User: The target is a bacterial cyclase.

Target sequence: MNTLIIVKMTKVNYDDWKLKFDEDSEVQSKMMRNTVVGKVDENTAMIFTEVFNPELVQEFMNSDNFKEMENNLGLSHEVYAVEKHS

Starting binder: SMKILEDDDKYLVFVIPAENEDGVEIEKEGDMVIAYDPETGILYVKIPKEKIPPSLIEIAKKLAQ

Backbone model:
Amino acid sequence: MNTLIIVKMTKVNYDDWKLKFDEDSEVQSKMMRNTVVGKVDENTAMIFTEVFNPELVQEFMNSDNFKEMENNLGLSHEVYAVEKHS
Amino acid sequence: SMKILEDDDKYLVFVIPAENEDGVEIEKEGDMVIAYDPETGILYVKIPKEKIPPSLIEIAKKLAQ
């Protein structure tokens, strides 16, 4: 696991967001694996994952479709790198 | 509802209700632990503070309130 994403929602709740998140599972599998989705509260999620293709993540998150979904659901994503233990 | 279990000078330890999309097992990497219990649906996270930005520590503590 190398990435933690905090998702905050202003127009939908966790359950509504999670349904939309799950619809993208095939696309997500091209760039991340071993994903666990935590429910912080009704409007906040925490995604624990391993990004193996960061360039595709950048393209996906910069896409018009992703930005439209963010606007429609009132989402913000904060992405944090978790350093490898050594 | 996320809960902080331990917050000392080396580690942040918390639990969070979670859905395990890819069937993640207990992973131990040095002193970092990420473990999911499918019977309770609870994710246990023990993470060295040196591996994460201080801003994430602050956000996690606010979210657990």

All structures and outcomes here are computed predictions, with no experimental measurement behind them.

What does the binder substitution N20->W do?

Model: The modelled interface deteriorates sharply. Binder N20 only grazes target T35 and V36, and with tryptophan there the binder has no reliable placement. The large ring may not fit beside this target strand. The starting design remains the running best.

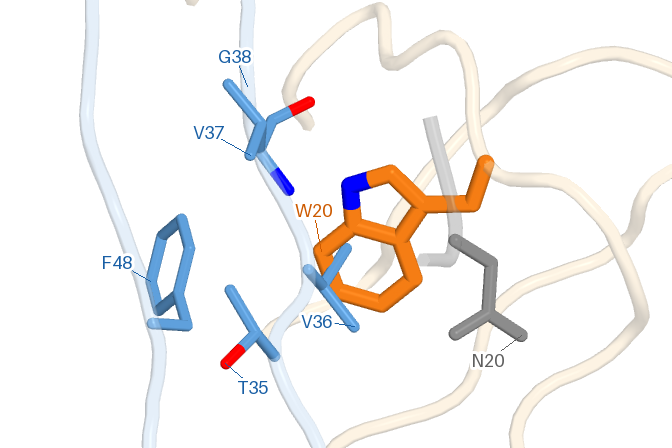
N20->W overlaid on the earlier pose near target T35 and V36, with the old side chain gray, the new one orange and target residues blue. The close-ups each come from a single predicted structure, whose polar contacts are dashed; the description keeps to bonds found in a majority of the models.

User: How does S1->W compare with the running best?

Model: It is predicted to bind worse. Like serine, tryptophan merely brushes target K39 and V40, now skimming E42 too. Elsewhere, binder I52 and L63 lose their packing against target V82 and I6, respectively.

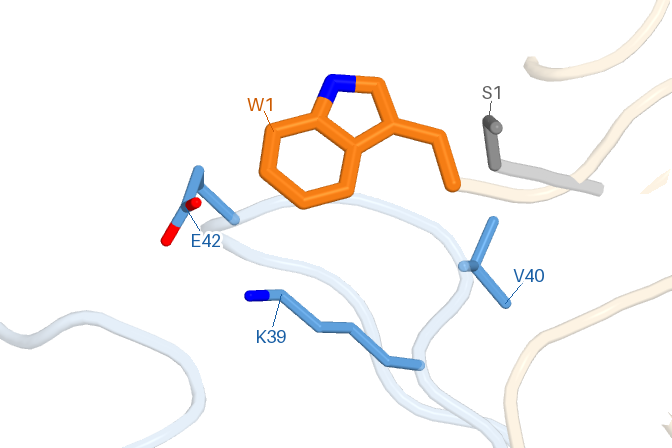
S1->W beside target K39, V40 and E42.

User: What about M2->Y together with V45->I?

Model: The predicted effect is strongly negative. Binder M2 rests on target M46 and binder V45 on target F48, whereas the new design finds no dependable pose. Larger side chains may crowd this hydrophobic patch, though either substitution could be responsible.

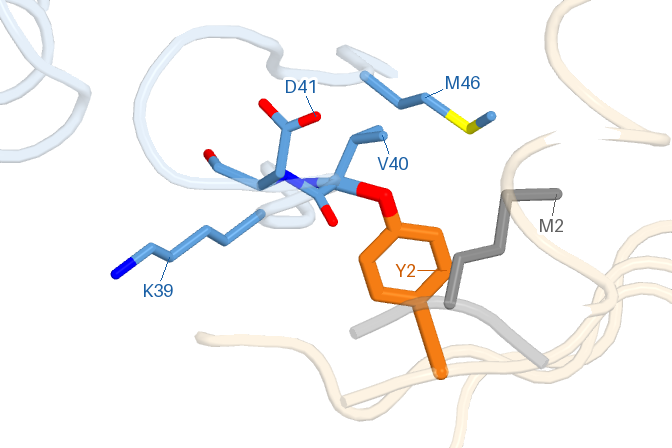
M2->Y near target V40 and M46.

User: And L63->S?

Model: Computed binding is about unchanged, so leucine stays. Serine gives up the binder helix's contacts from this position to target I6, V40 and T44. Other contacts shift, and a new backbone hydrogen bond between binder M2 and target V40 may help compensate.

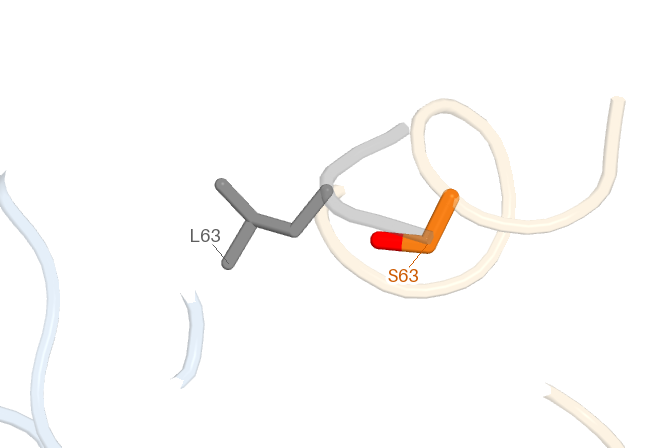
L63->S, with the old binder overlaid on the new pose.

User: What happens with E19->M?

Model: This design is expected to be a weaker binder. Binder E19 forms a hydrogen bond with target Y14 and a salt bridge with target K18. Methionine keeps only the backbone hydrogen bond to target V37, which suggests that the carboxylate adds something beyond strand pairing.

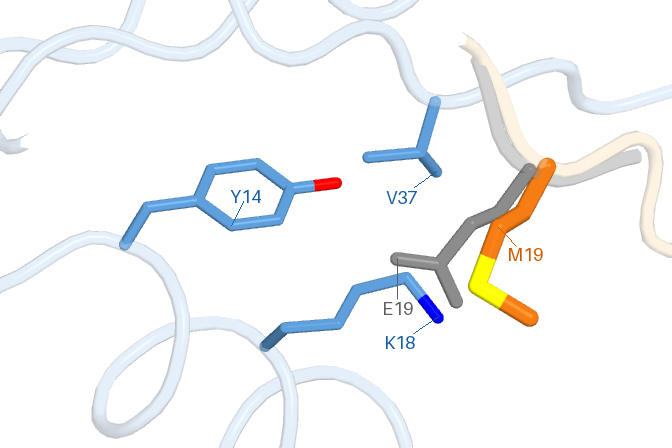
E19->M with target Y14, K18 and V37.

User: How do E21->N and V45->D fare together?

Model: Computed binding drops steeply, and no credible complex emerges. In the running best, binder E21 makes a salt bridge with target K18, and binder V45 lies against target F48. Removing the charge pair could hurt, as could burying an acid beside an aromatic ring, but their effects cannot be separated.

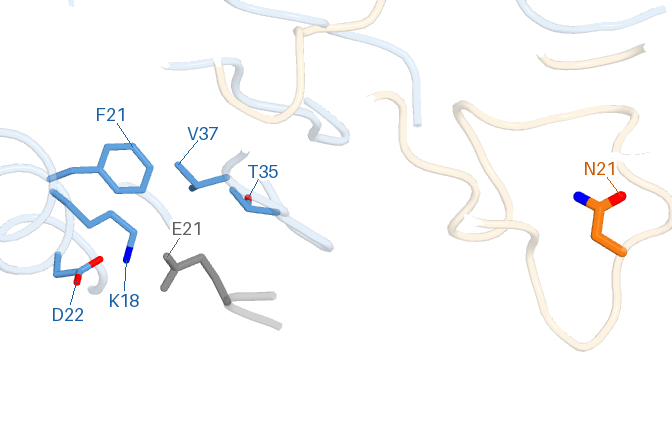
E21->N overlaid on the earlier pose near target K18, D22, T35 and V37.

User: What does A18->W do?

Model: It is predicted to bind far worse. Binder A18 lightly touches target V36, V37 and G38, and the tryptophan design cannot be placed with confidence. Both neighbouring binder residues make backbone hydrogen bonds to the target, so bulk here plausibly disrupts strand pairing.

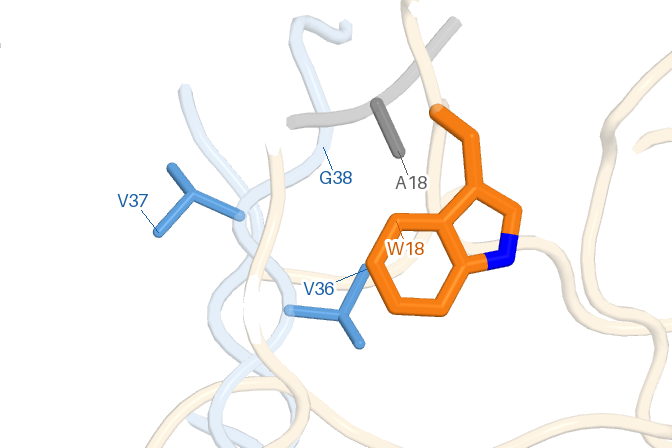
A18->W overlaid on the earlier pose beside target V36, V37 and G38.

User: And S1->N with N20->Q?

Model: The predicted effect is negative. Binder residue 1 still skims target K39 and V40, now also D41, while binder residue 20 keeps its faint contact with target T35 but leaves V36. Such marginal changes do not explain the decline.

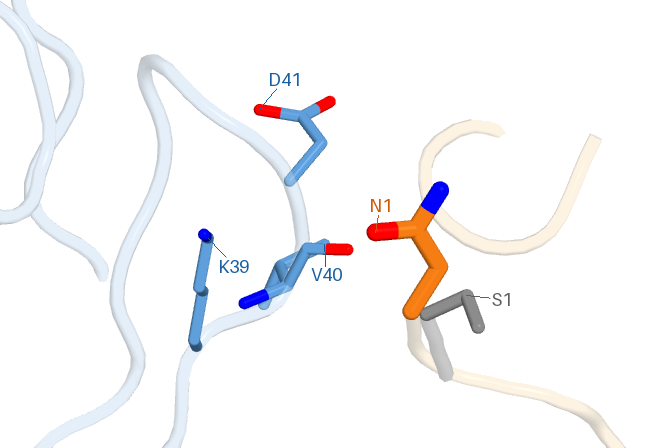
S1->N near target K39, V40 and D41.

User: How about N20->F?

Model: The design is expected to be a much weaker binder. Asparagine's light contact with target T35 and V36 gives way to an uncertain binding mode. As with tryptophan, the likely lesson is that a sparsely contacting position need not have room for a ring.

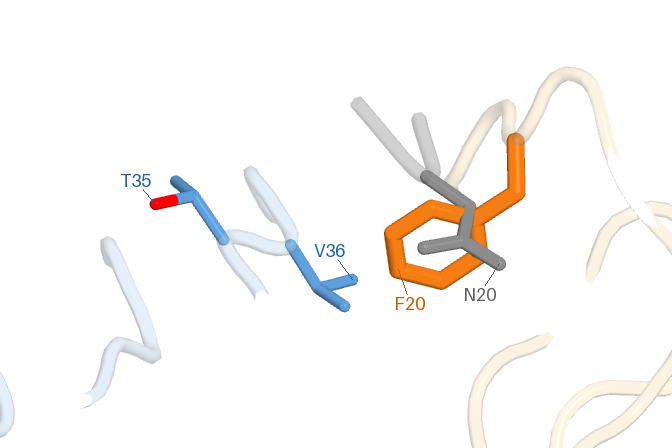
N20->F overlaid on the earlier pose beside target T35 and V36.

User: What comes of E50->H?

Model: The modelled interface improves, and this design becomes the running best. Both side chains only graze target E83, while binder M32 gains packing against target V82. Removing a negative charge near that target glutamate may ease repulsion, although the direct contacts reveal little.

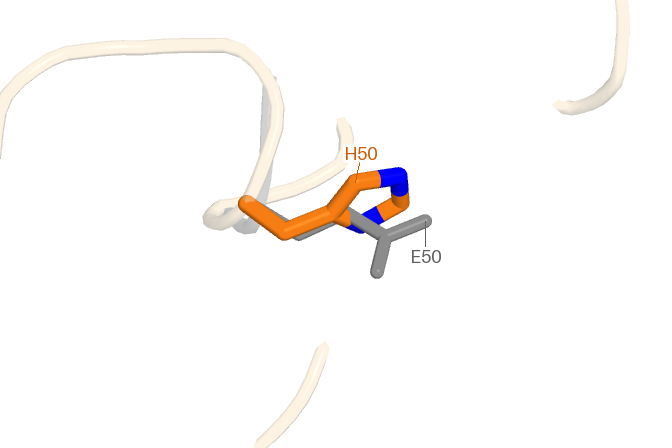
E50->H in the binder.

User: What if I16->L and I59->R are added?

Model: Computed binding goes up, and both join H50 in the running best. Binder residue 16 keeps target G38 and F48 and trades K39 and V40 for M46. Binder R59 retains the packing on target I6 and adds a salt bridge to E78, despite the like charge of target K8 nearby. Hydrophobic fit, charge pairing or both could account for the gain.

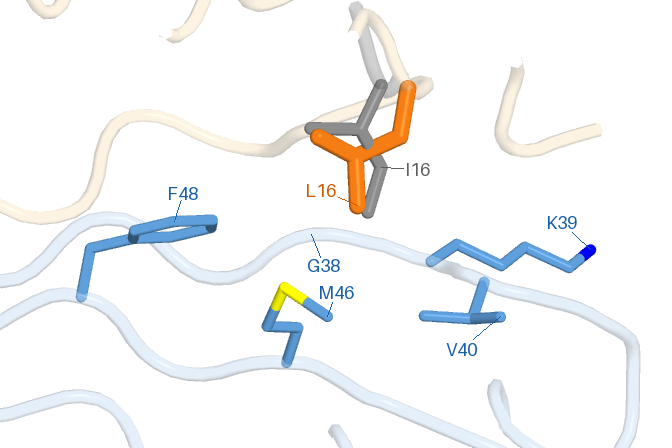
I16->L among target G38, K39, V40, M46 and F48.

User: What is the effect of L56->Y?

Model: The predicted effect is neutral, so L56 is retained. Tyrosine keeps leucine's contacts with target L4 and Y80 and also reaches I6. Binder L16 loses target F48 among other shifts, however, so gains and losses may cancel.

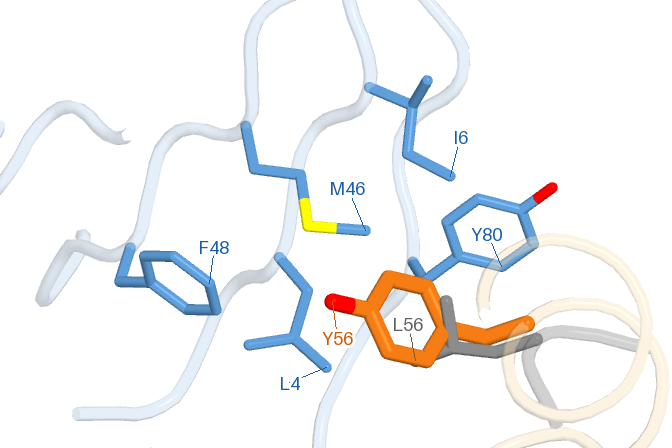
L56->Y near target L4, I6 and Y80.

User: And P53->W?

Model: The modelled interface deteriorates badly. Tryptophan packs against target Y80, which proline only brushes, but binder K51 loses its packing and backbone hydrogen bond with target E83. Proline's rigidity may hold this loop in the shape needed for that pairing.

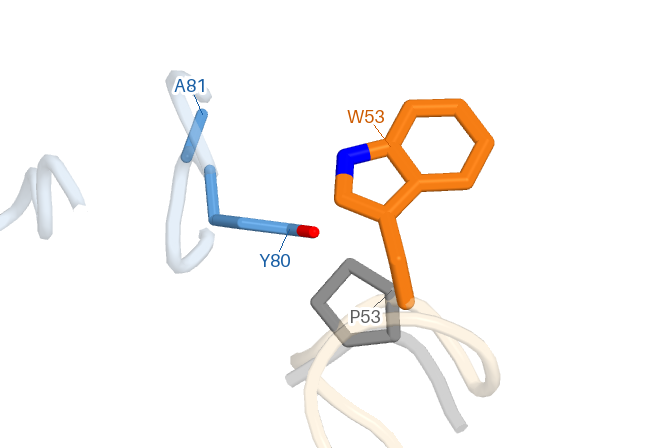
P53->W beside target Y80 and A81.

User: How does K51->W fare?

Model: It is predicted to bind better and is carried into the running best. Lysine engages target E83, whereas tryptophan lies along V82, E83, K84 and H85, keeping the backbone bond to E83 and adding a hydrogen bond to the backbone of H85. Binder E29 also gains a salt bridge with target K84, and binder H50 meets target H85. The broad ring seems well suited to covering the target's tail.

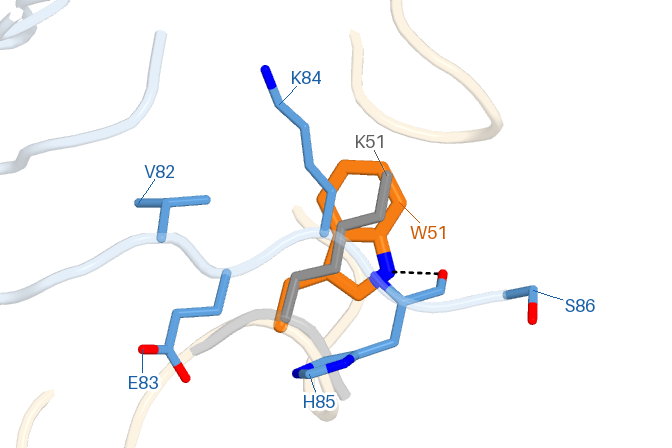
K51->W alongside target V82 through S86.

User: What about L56->W?

Model: Computed binding goes down. Tryptophan adds target I6 and M46 to leucine's partners, L4 and Y80, but binder F14 loses its contact with target M46. The larger ring may displace a more useful interaction.

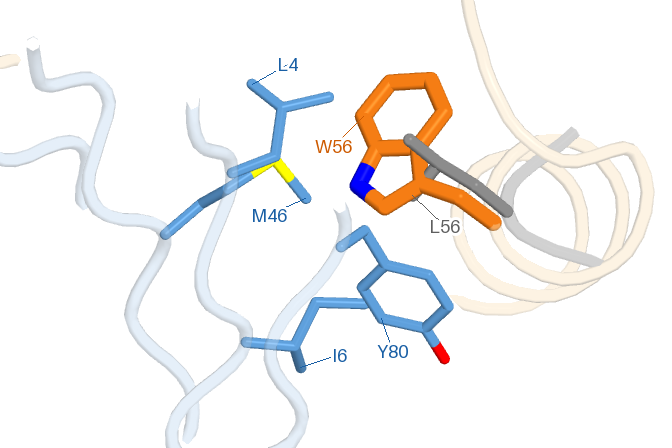
L56->W with target L4, I6, M46 and Y80.

User: What does L43->K do?

Model: A far weaker binder is expected. Binder L43 sits against target V36 and F48, and with lysine there is no trustworthy pose. Burying a charge on that nonpolar surface is probably too costly.

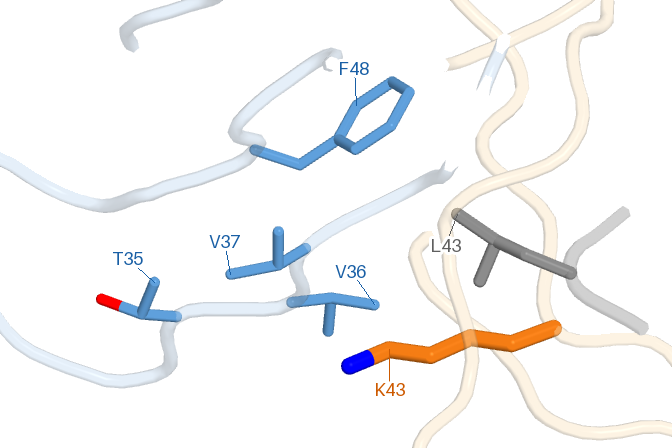
L43->K overlaid on the earlier pose near target V36 and F48.

User: And E29->Y combined with L56->V?

Model: The predicted effect is strongly negative. Binder Y29 touches target M1 and K84 but lacks glutamate's salt bridge to K84, while the shorter binder V56 keeps target Y80 and loses L4. The hydrogen bond from binder E19 to target Y14 also disappears. Neither substitution can be singled out as the cause.

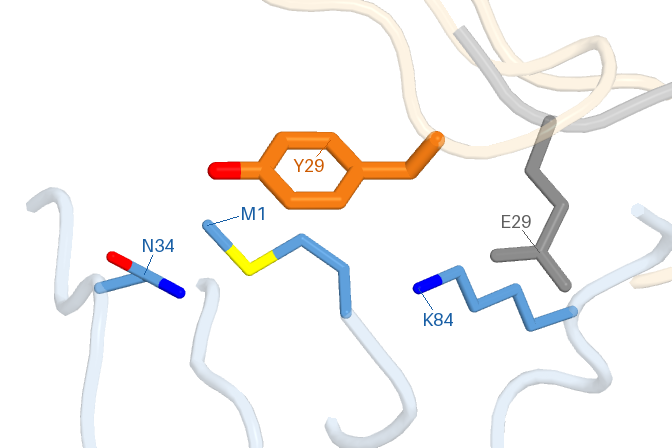
E29->Y near target M1, N34 and K84.

User: How does R59->Q compare?

Model: Computed binding holds roughly level, and the running best keeps R59. Glutamine replaces the salt bridge to target E78 with a hydrogen bond and loses the packing on target I6. It also removes the like charge near target K8, which may offset those losses.

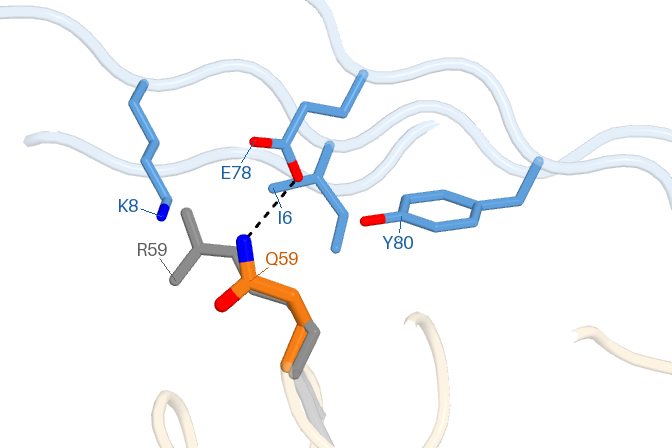
R59->Q with target I6, K8 and E78.

User: What happens with L16->Q?

Model: This design is predicted to bind much worse. Binder L16 nestles against target G38, M46 and F48, while glutamine leaves the complex without a convincing arrangement. Its amide would presumably shed water there without finding good hydrogen-bonding partners.

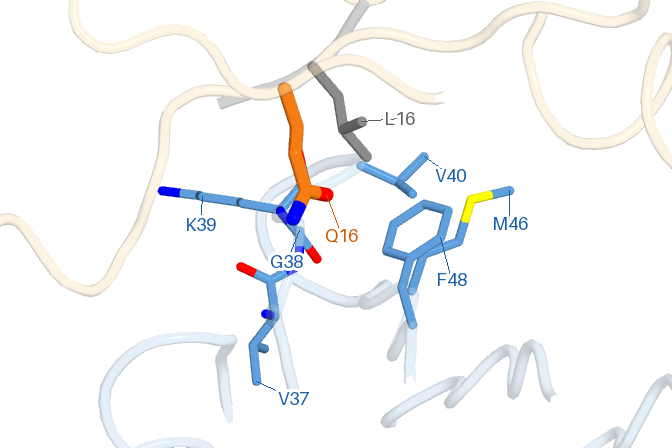
L16->Q overlaid on the earlier pose near target G38, M46 and F48.

User: Which design is best overall?

Model: The one carrying I16->L, E50->H, K51->W and I59->R, which is predicted to bind far better than the start and has a confidently modelled interface.

Its sequence: SMKILEDDDKYLVFVLPAENEDGVEIEKEGDMVIAYDPETGILYVKIPKHWIPPSLIERAKKLAQ

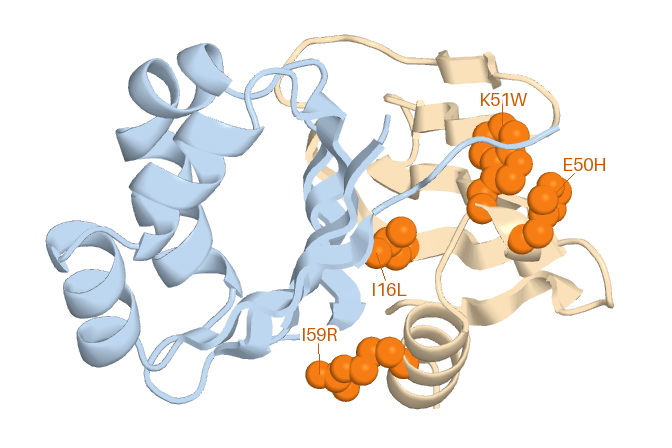
The whole complex, with the target pale blue, the binder pale orange and side chains that differ from the start as orange spheres.

User: What does this target want from a binder?

Model: The predictions favor a binder that pairs its backbone with target T35, V37 and K39 and covers the patch around target V36, M46 and F48 with nonpolar side chains, here binder M2, F14, L16, L43 and V45. Around that core, they favor glutamate at binder position 19 facing target Y14 and K18, histidine over glutamate at 50, and tryptophan at 51 along the target's tail, with proline kept at 53. In the binder's helix, leucine or tyrosine suits position 56, arginine or glutamine at 59 can meet target E78, and 63 tolerates serine.

They disfavor polar or charged replacements in the core, as at binder positions 16 and 43, aromatic rings at 18 and 20, and tryptophan at 1, 53 or 56. Added bulk appears useful only where it extends the interface while preserving the contacts already there.